The starting design is a 119-residue nanobody that sits against a mostly helical patch of a haloacid dehalogenase from a Candidatus Hydrothermarchaeota archaeon. Its CDR2 loop gathers around a target glutamate, while CDR1 and CDR3 reach nearby acidic and hydrophobic side chains.

Target sequence: MSLEDIIKKVKEELDEKERKREETYLKAREIRRISTKAIREIHKGNYEKAEEYLLNARKLVEEVCNEEYAFLNEAFQEFGEACLTLAFLRDKNIPTPEELKIPAECYVFGLADSAGELRRYILNSIRQNKTEKIEYFLDLMDEIYHCLMLIDYPSSARRKQDMVRVLLEKTQGDVTLALRQAELEKKLCGIQKK

Starting nanobody: EVQLVESGGGLVQPGGSLRLSCAASGRTSGIFAMGWFRQAPGQEREFVALISKLGLIIDYSDSAKGRFTISRDNAKNTVYLQMNSLKPEDTGVYFCAATQRISNRWAYWGQGTQVTVSS

Folding the sequences together gives this model.
């Protein structure tokens, strides 16, 4: 067997690996795009449309879930975030990493990011003067934070834990001020009628 | 200020069951979790179970796992401990407790209810 014959077989393998990598990268980008669209629909209240998007993203995740390319991590994280956010806002069963077919680290980071989506929902609710559910979702952010605090590794999880703590503290303040302003407005309305 | 009132204690034979209740009243909005502790005579108070306000966090001591179930009814501000397959070692005073939001400190305690498991 000549060296040329050996290298031709090596070339075929390397070319196939590159084709696989490129195909997977395109799927990763599509997973992220669909997940972002789903999150946008969630905040518009279009939960059925968001679910349709995430079913499509799930099919792509299943095609690449056994691959170990680093660029998949952002796609898996955003998919997890979108699925968890939808489950939280619809008060549905929380999907597991196994059901989502994403790595544990991506699930943890997606869970942390979903706390930011819950804050966004609370702020939108305050803008609409809807105070009934804001305390429920604040409690949910609190419980997410406490679950995240169980994680010791990887060390990058500490940044996500700190982020959620800061978001929780800020959201507690926002909710407190919104509730106080609503009570003050009721008192001012009563005074004006006198 | 939160008041916790336990009920449902009593005398039961080994292998029997009891359901403890803990009703919370007052300013309960600051509570993150409620739970149960127990204390046998001459022993330190020990953790039994906890449940978070929304139920996403549930934990049991090793001795409670598989035999006890904690649950809650938020409409009644009440937490339950279903105790099955009771053993003489489960005998003690069972205290309801509550922890504050963003805290690992159990700040509120009930007066306790006696559970006695003997033949």

Every structure and outcome here is computed rather than measured, with each swap's effect inferred from a predicted interface. Each step changes the parent sequence, meaning the best design so far. Swapped residues belong to the nanobody, and the partners they touch belong to the target.

## Step 1: I102M

Ile102 in CDR3 rests against the target's Leu168. Does I102M favour binding or disfavour it? The prediction favours it, and the swap is kept.

Met102 retains Leu168, reaches Glu169 and makes a backbone hydrogen bond to Asp142. A longer, unbranched side chain may let the loop settle better, although CDR2 gives up some packing.

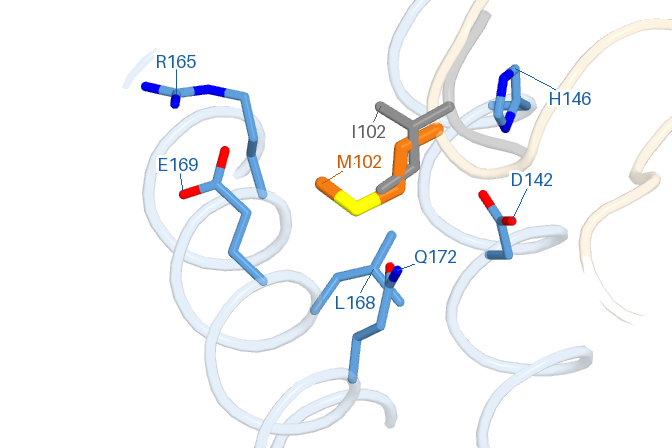
I102M, with the old side chain in gray, the new one in orange, and target residues including Asp142, Leu168 and Glu169 in blue. Only one of the repeated predictions is pictured each time, with dashes for its possible hydrogen bonds; the description keeps to bonds found in a majority of the models.

## Step 2: S52F

Ser52 in CDR2 hydrogen-bonds to Glu143. For predicted binding, is S52F an improvement or a regression? A large regression.

No reliable pose emerges. Phenylalanine lacks serine's hydroxyl and is probably too bulky here.

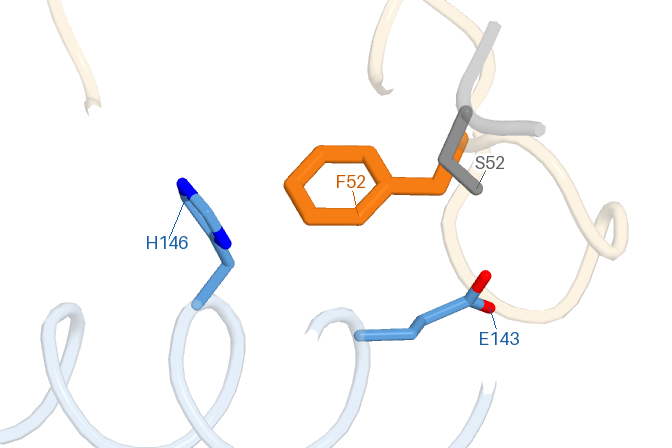
S52F beside the target's Glu143 and His146.

## Step 3: L54R

Leu54 in CDR2 nestles among Tyr136, Asp139, Leu140 and Glu143, and its backbone hydrogen-bonds to Glu143. Might L54R be expected to bind more poorly? Yes, much poorer binding is expected.

The nanobody cannot be placed with confidence. Despite the nearby acids, this spot seems to need nonpolar packing.

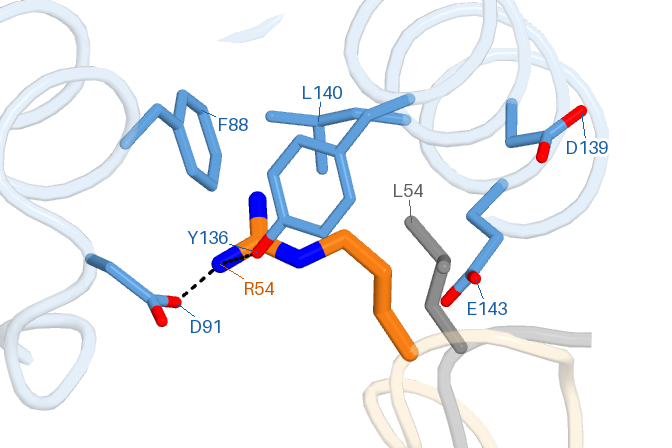
L54R among target residues including Tyr136, Asp139, Leu140 and Glu143.

## Step 4: L54N

L54N puts a small amide where that leucine meets Tyr136 and Leu140. Does this help or hurt modelled binding? It hurts badly.

The binding geometry becomes uncertain. Asparagine is uncharged but polar, and likely a poor substitute for leucine's greasy surface.

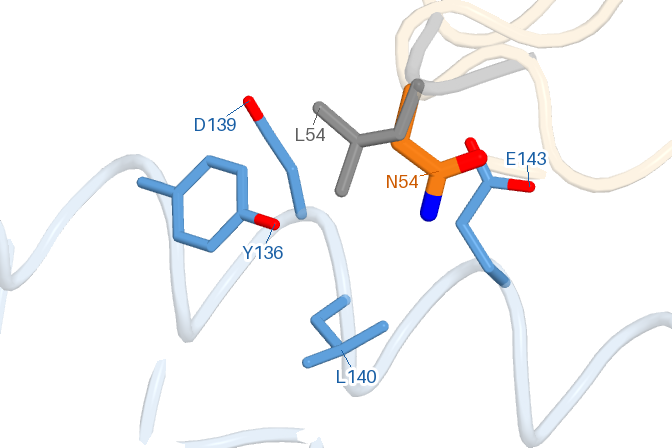
L54N laid onto the parent's pose, near the target's Tyr136, Asp139, Leu140 and Glu143.

## Step 5: R101D

Arg101 in CDR3 forms salt bridges with Asp139 and Asp142 and touches Leu138 and Gln172. Is R101D a gain or a loss for predicted binding? A heavy loss.

There is no dependable structure to inspect, but the target's acids would plausibly repel an aspartate.

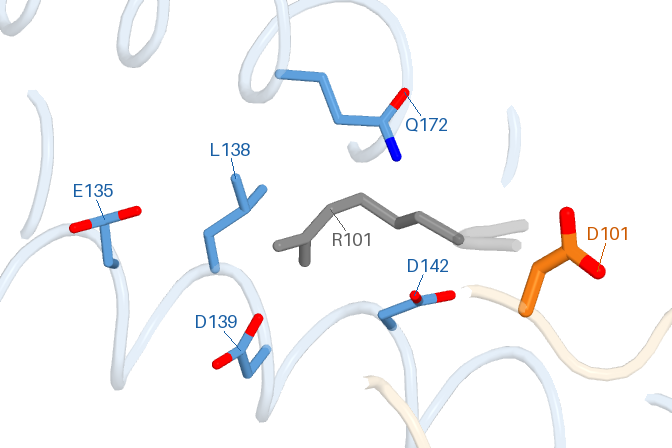
R101D with the target's Glu135, Leu138, Asp139, Asp142 and Gln172.

## Step 6: K53R

Lys53 in CDR2 lies against Asp139 in a salt bridge, while its backbone bonds to Glu143. Should we expect weaker binding from K53R? Yes, far weaker.

The charge is preserved, yet no convincing pose results. Arginine's broader tip may not fit where lysine's does.

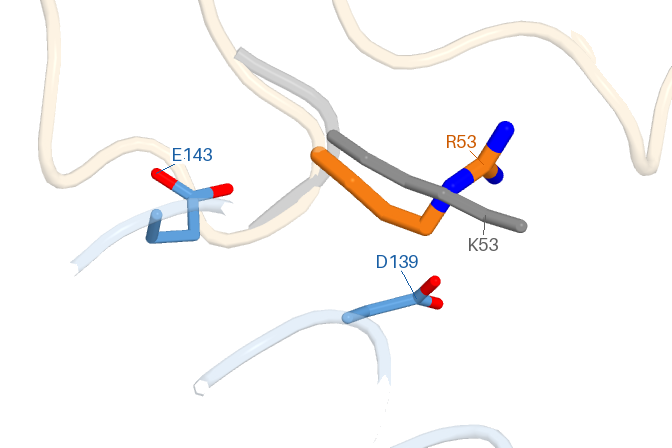
K53R laid onto the parent's pose, beside the target's Asp139 and Glu143.

## Step 7: K53N

K53N trades the same lysine, Asp139's partner, for a shorter, neutral residue. Does the prediction favour it? No, it strongly disfavours it.

Placement is again unreliable. Taken with K53R, this suggests that lysine's shape matters, probably along with its charge.

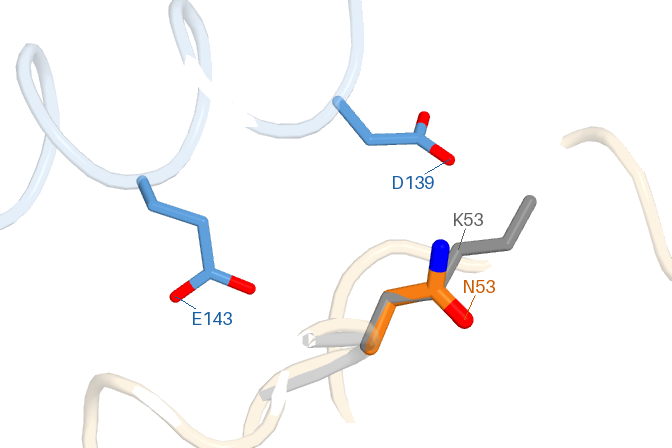
K53N overlaid on the parent's pose, with the target's Asp139 and Glu143.

## Step 8: F32H

Phe32 in CDR1 leans on Asp142, Glu143 and His146. Is F32H an improvement or a regression in computed binding? An improvement, and it joins the parent sequence.

His32 still touches Glu143 and His146 and now hydrogen-bonds to Asp142. A ring that can donate a hydrogen bond likely suits this acidic surface better. The nanobody's Arg101 also gains a hydrogen bond to Gln172.

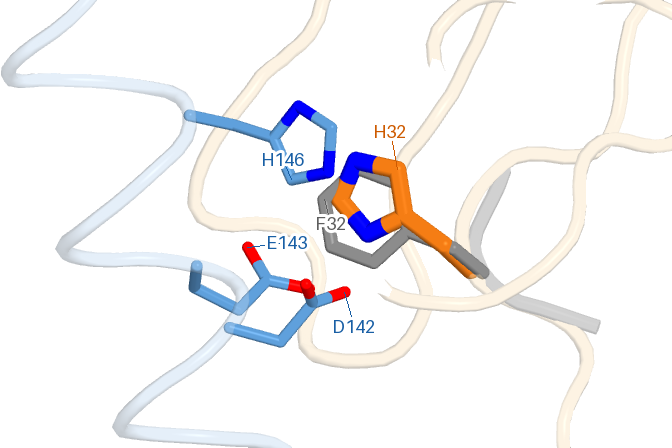
F32H beside the target's Asp142, Glu143 and His146.

## Step 9: R101H

Arg101 now forms salt bridges with Glu135 and Asp139, touches Leu138 and Asp142, and bonds to Gln172. Might R101H bind more poorly? Yes, poorer binding is expected.

His101 touches and hydrogen-bonds to Asp142 but loses the other partners. Histidine is shorter and mostly neutral, which probably explains the missing salt bridges.

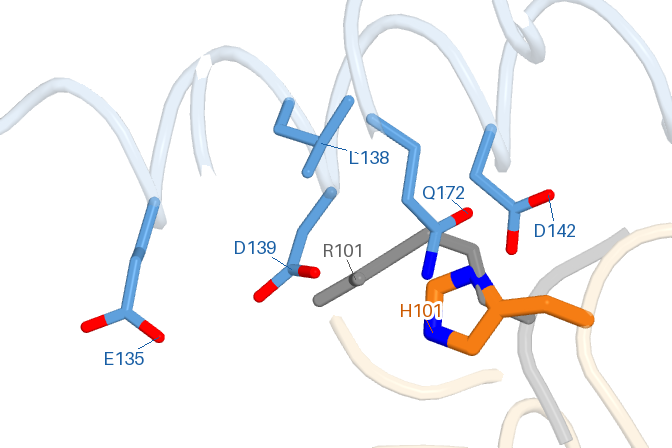
R101H with the target's Glu135, Leu138, Asp139, Asp142 and Gln172.

## Step 10: S103G

Ser103 in CDR3 only grazes His146. Does S103G favour or disfavour predicted binding? It sharply disfavours it.

No trustworthy pose remains, which so slight a contact doesn't explain. Glycine might make the loop too flexible.

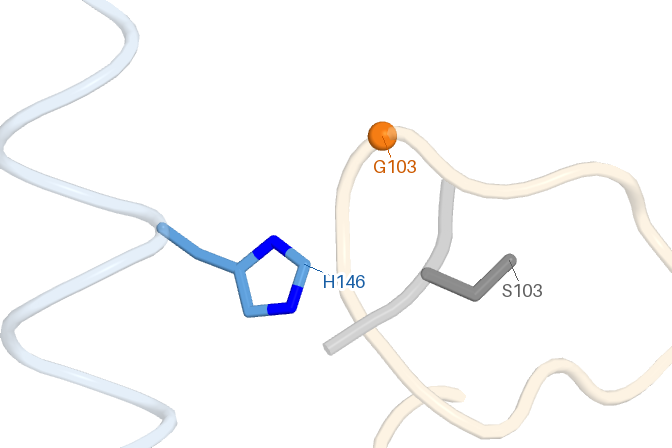
S103G laid onto the parent's pose, near the target's His146.

## Step 11: L54N with His32

Leu54 still contacts Tyr136, Asp139, Leu140 and Glu143. With the nanobody's His32 in place, is L54N an advance or a setback? A large predicted setback.

The pose is once more unresolved, so the CDR1 gain apparently cannot make up for leucine's packing.

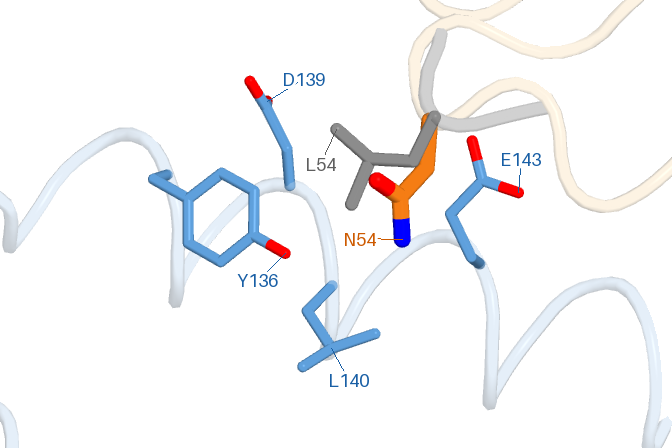
L54N overlaid on the parent's pose, among the target's Tyr136, Asp139, Leu140 and Glu143.

## Step 12: S52Y

Ser52 still hydrogen-bonds to Glu143, and tyrosine also carries a hydroxyl. Would S52Y be expected to weaken binding? Yes, greatly.

As with phenylalanine, no clear binding arrangement appears. Both results suggest there is too little room for a ring.

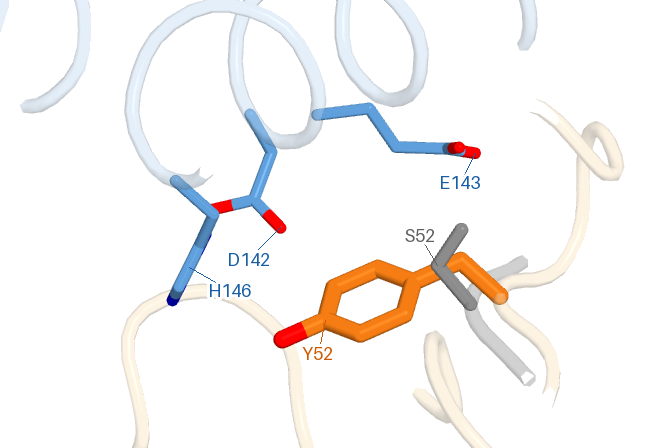
S52Y beside the target's Asp142, Glu143 and His146.

## Step 13: L56F

Leu56 in CDR2 touches the target's Ile94 and Glu143, with a backbone hydrogen bond to the latter. Does L56F help or hinder modelled binding? It helps, and is carried forward.

Phe56 loses the hydrogen bond but keeps the packing and extends it to the target's Phe88 and Leu140. The larger ring seems to cover this hydrophobic patch more fully.

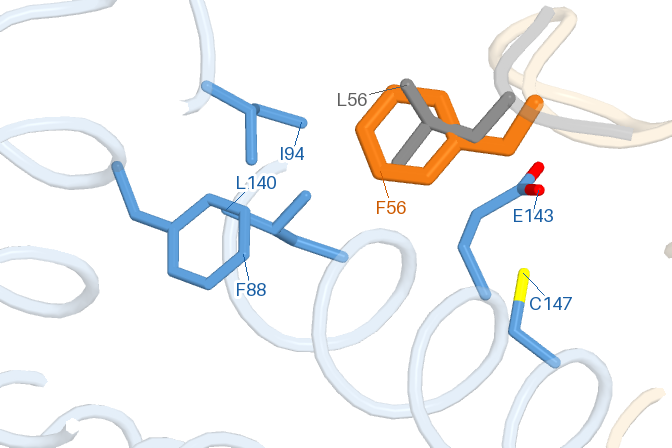
L56F among target residues including Phe88, Ile94, Leu140 and Glu143.

## Step 14: F56H

Phe56 spans the target's Phe88, Ile94, Leu140 and Glu143. Is F56H an improvement or a regression in predicted binding? A regression.

His56 recovers the backbone bond but touches only Glu143. The polar ring that helped at position 32 is probably mismatched with these greasy neighbours.

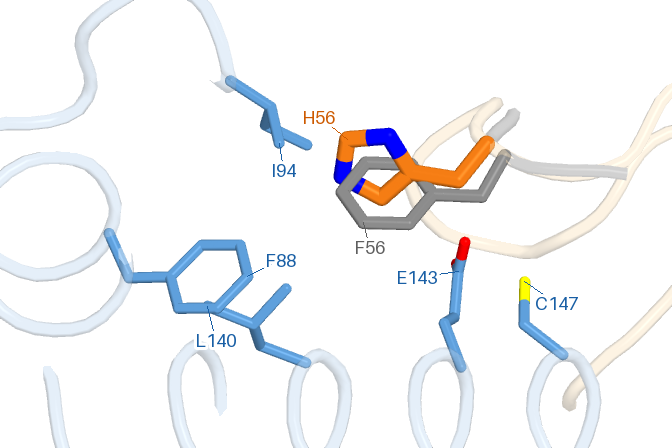
F56H with target residues including Phe88, Ile94, Leu140 and Glu143.

## Step 15: R101P

Arg101 engages Glu135, Leu138, Asp139, Asp142 and Gln172. Might R101P bind less well? Yes, much poorer binding is expected.

Pro101 merely brushes Asp142. Elsewhere in the nanobody, Ser29 loses its hydrogen bond to Glu135, and Phe56 loses touch with the target's Phe88. Proline removes charge and reach, and may also distort CDR3.

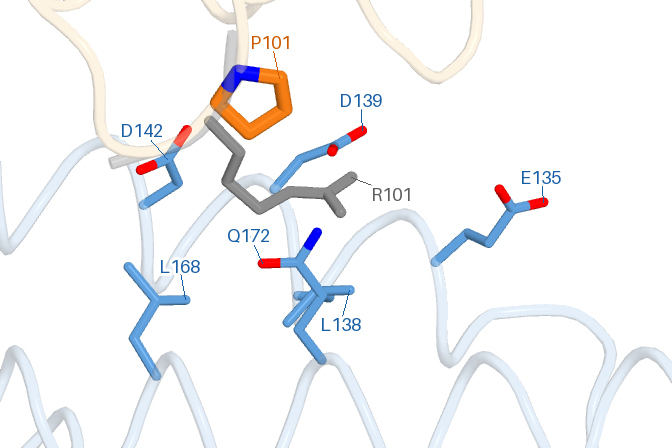
R101P near target residues including Glu135, Asp139, Asp142 and Gln172.

## Step 16: L54I

L54I shifts a branch of the side chain that meets Tyr136, Asp139, Leu140 and Glu143. Does that favour or disfavour binding? The prediction strongly disfavours it.

Ile54 keeps the same partners, so its contacts don't explain the drop. The nanobody's Gly55 and Phe56 gain backbone bonds to Glu143, while Arg101 loses its bond to Gln172. Branching closer to the backbone may strain the loop.

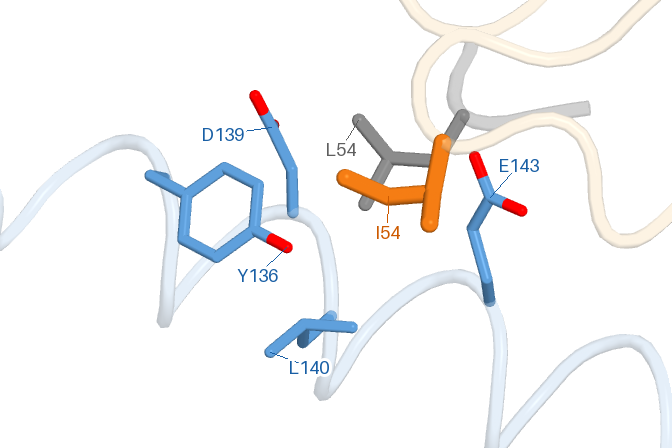
L54I among the target's Tyr136, Asp139, Leu140 and Glu143.

## Step 17: S103Y

Ser103 makes only glancing contact with His146. Is S103Y a gain or a loss for computed binding? A large loss.

No pose is credible enough to show why. Tyrosine may crowd the site, and since glycine also fares badly, serine may help shape the loop.

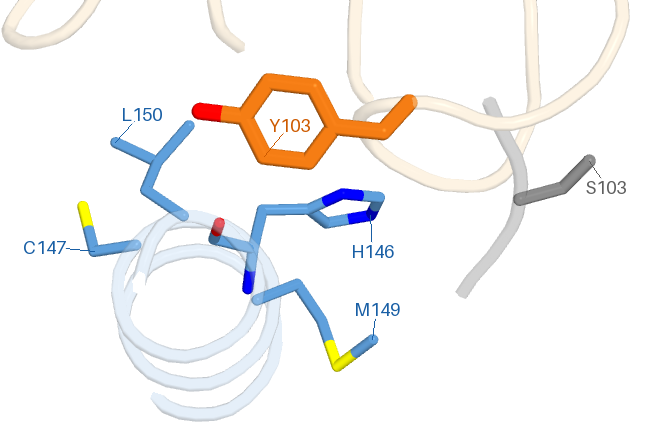
S103Y laid onto the parent's pose, near the target's His146, Cys147, Met149 and Leu150.

## What this target wants

The best design combines I102M, F32H and L56F. It is predicted to bind far better than the start, with moderate confidence in its modelled interface.

Final nanobody: EVQLVESGGGLVQPGGSLRLSCAASGRTSGIHAMGWFRQAPGQEREFVALISKLGFIIDYSDSAKGRFTISRDNAKNTVYLQMNSLKPEDTGVYFCAATQRMSNRWAYWGQGTQVTVSS

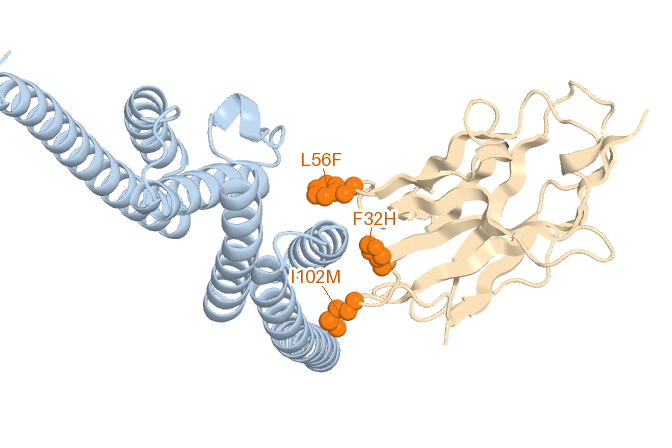
The final complex, with the target in pale blue, the nanobody in pale orange and the changed side chains as orange spheres.

The predictions favour a binder that meets the target's acidic stretch of Glu135, Asp139, Asp142 and Glu143 with well-placed positive charges and hydrogen bonds. On the nanobody, that means a small serine at 52, lysine at 53, a long arginine at 101 and histidine's polar ring at 32. The neighbouring hydrophobic surfaces call for nonpolar side chains: Leu54 against the target's Tyr136 and Leu140, Phe56 against its Phe88 and Ile94, and Met102 against its Leu168.

The same predictions argue against rings at 52, polar side chains at 54 or 56, and giving up the charge at 101. They also advise care with changes that look harmless, such as K53R, L54I or replacing the lightly engaged Ser103.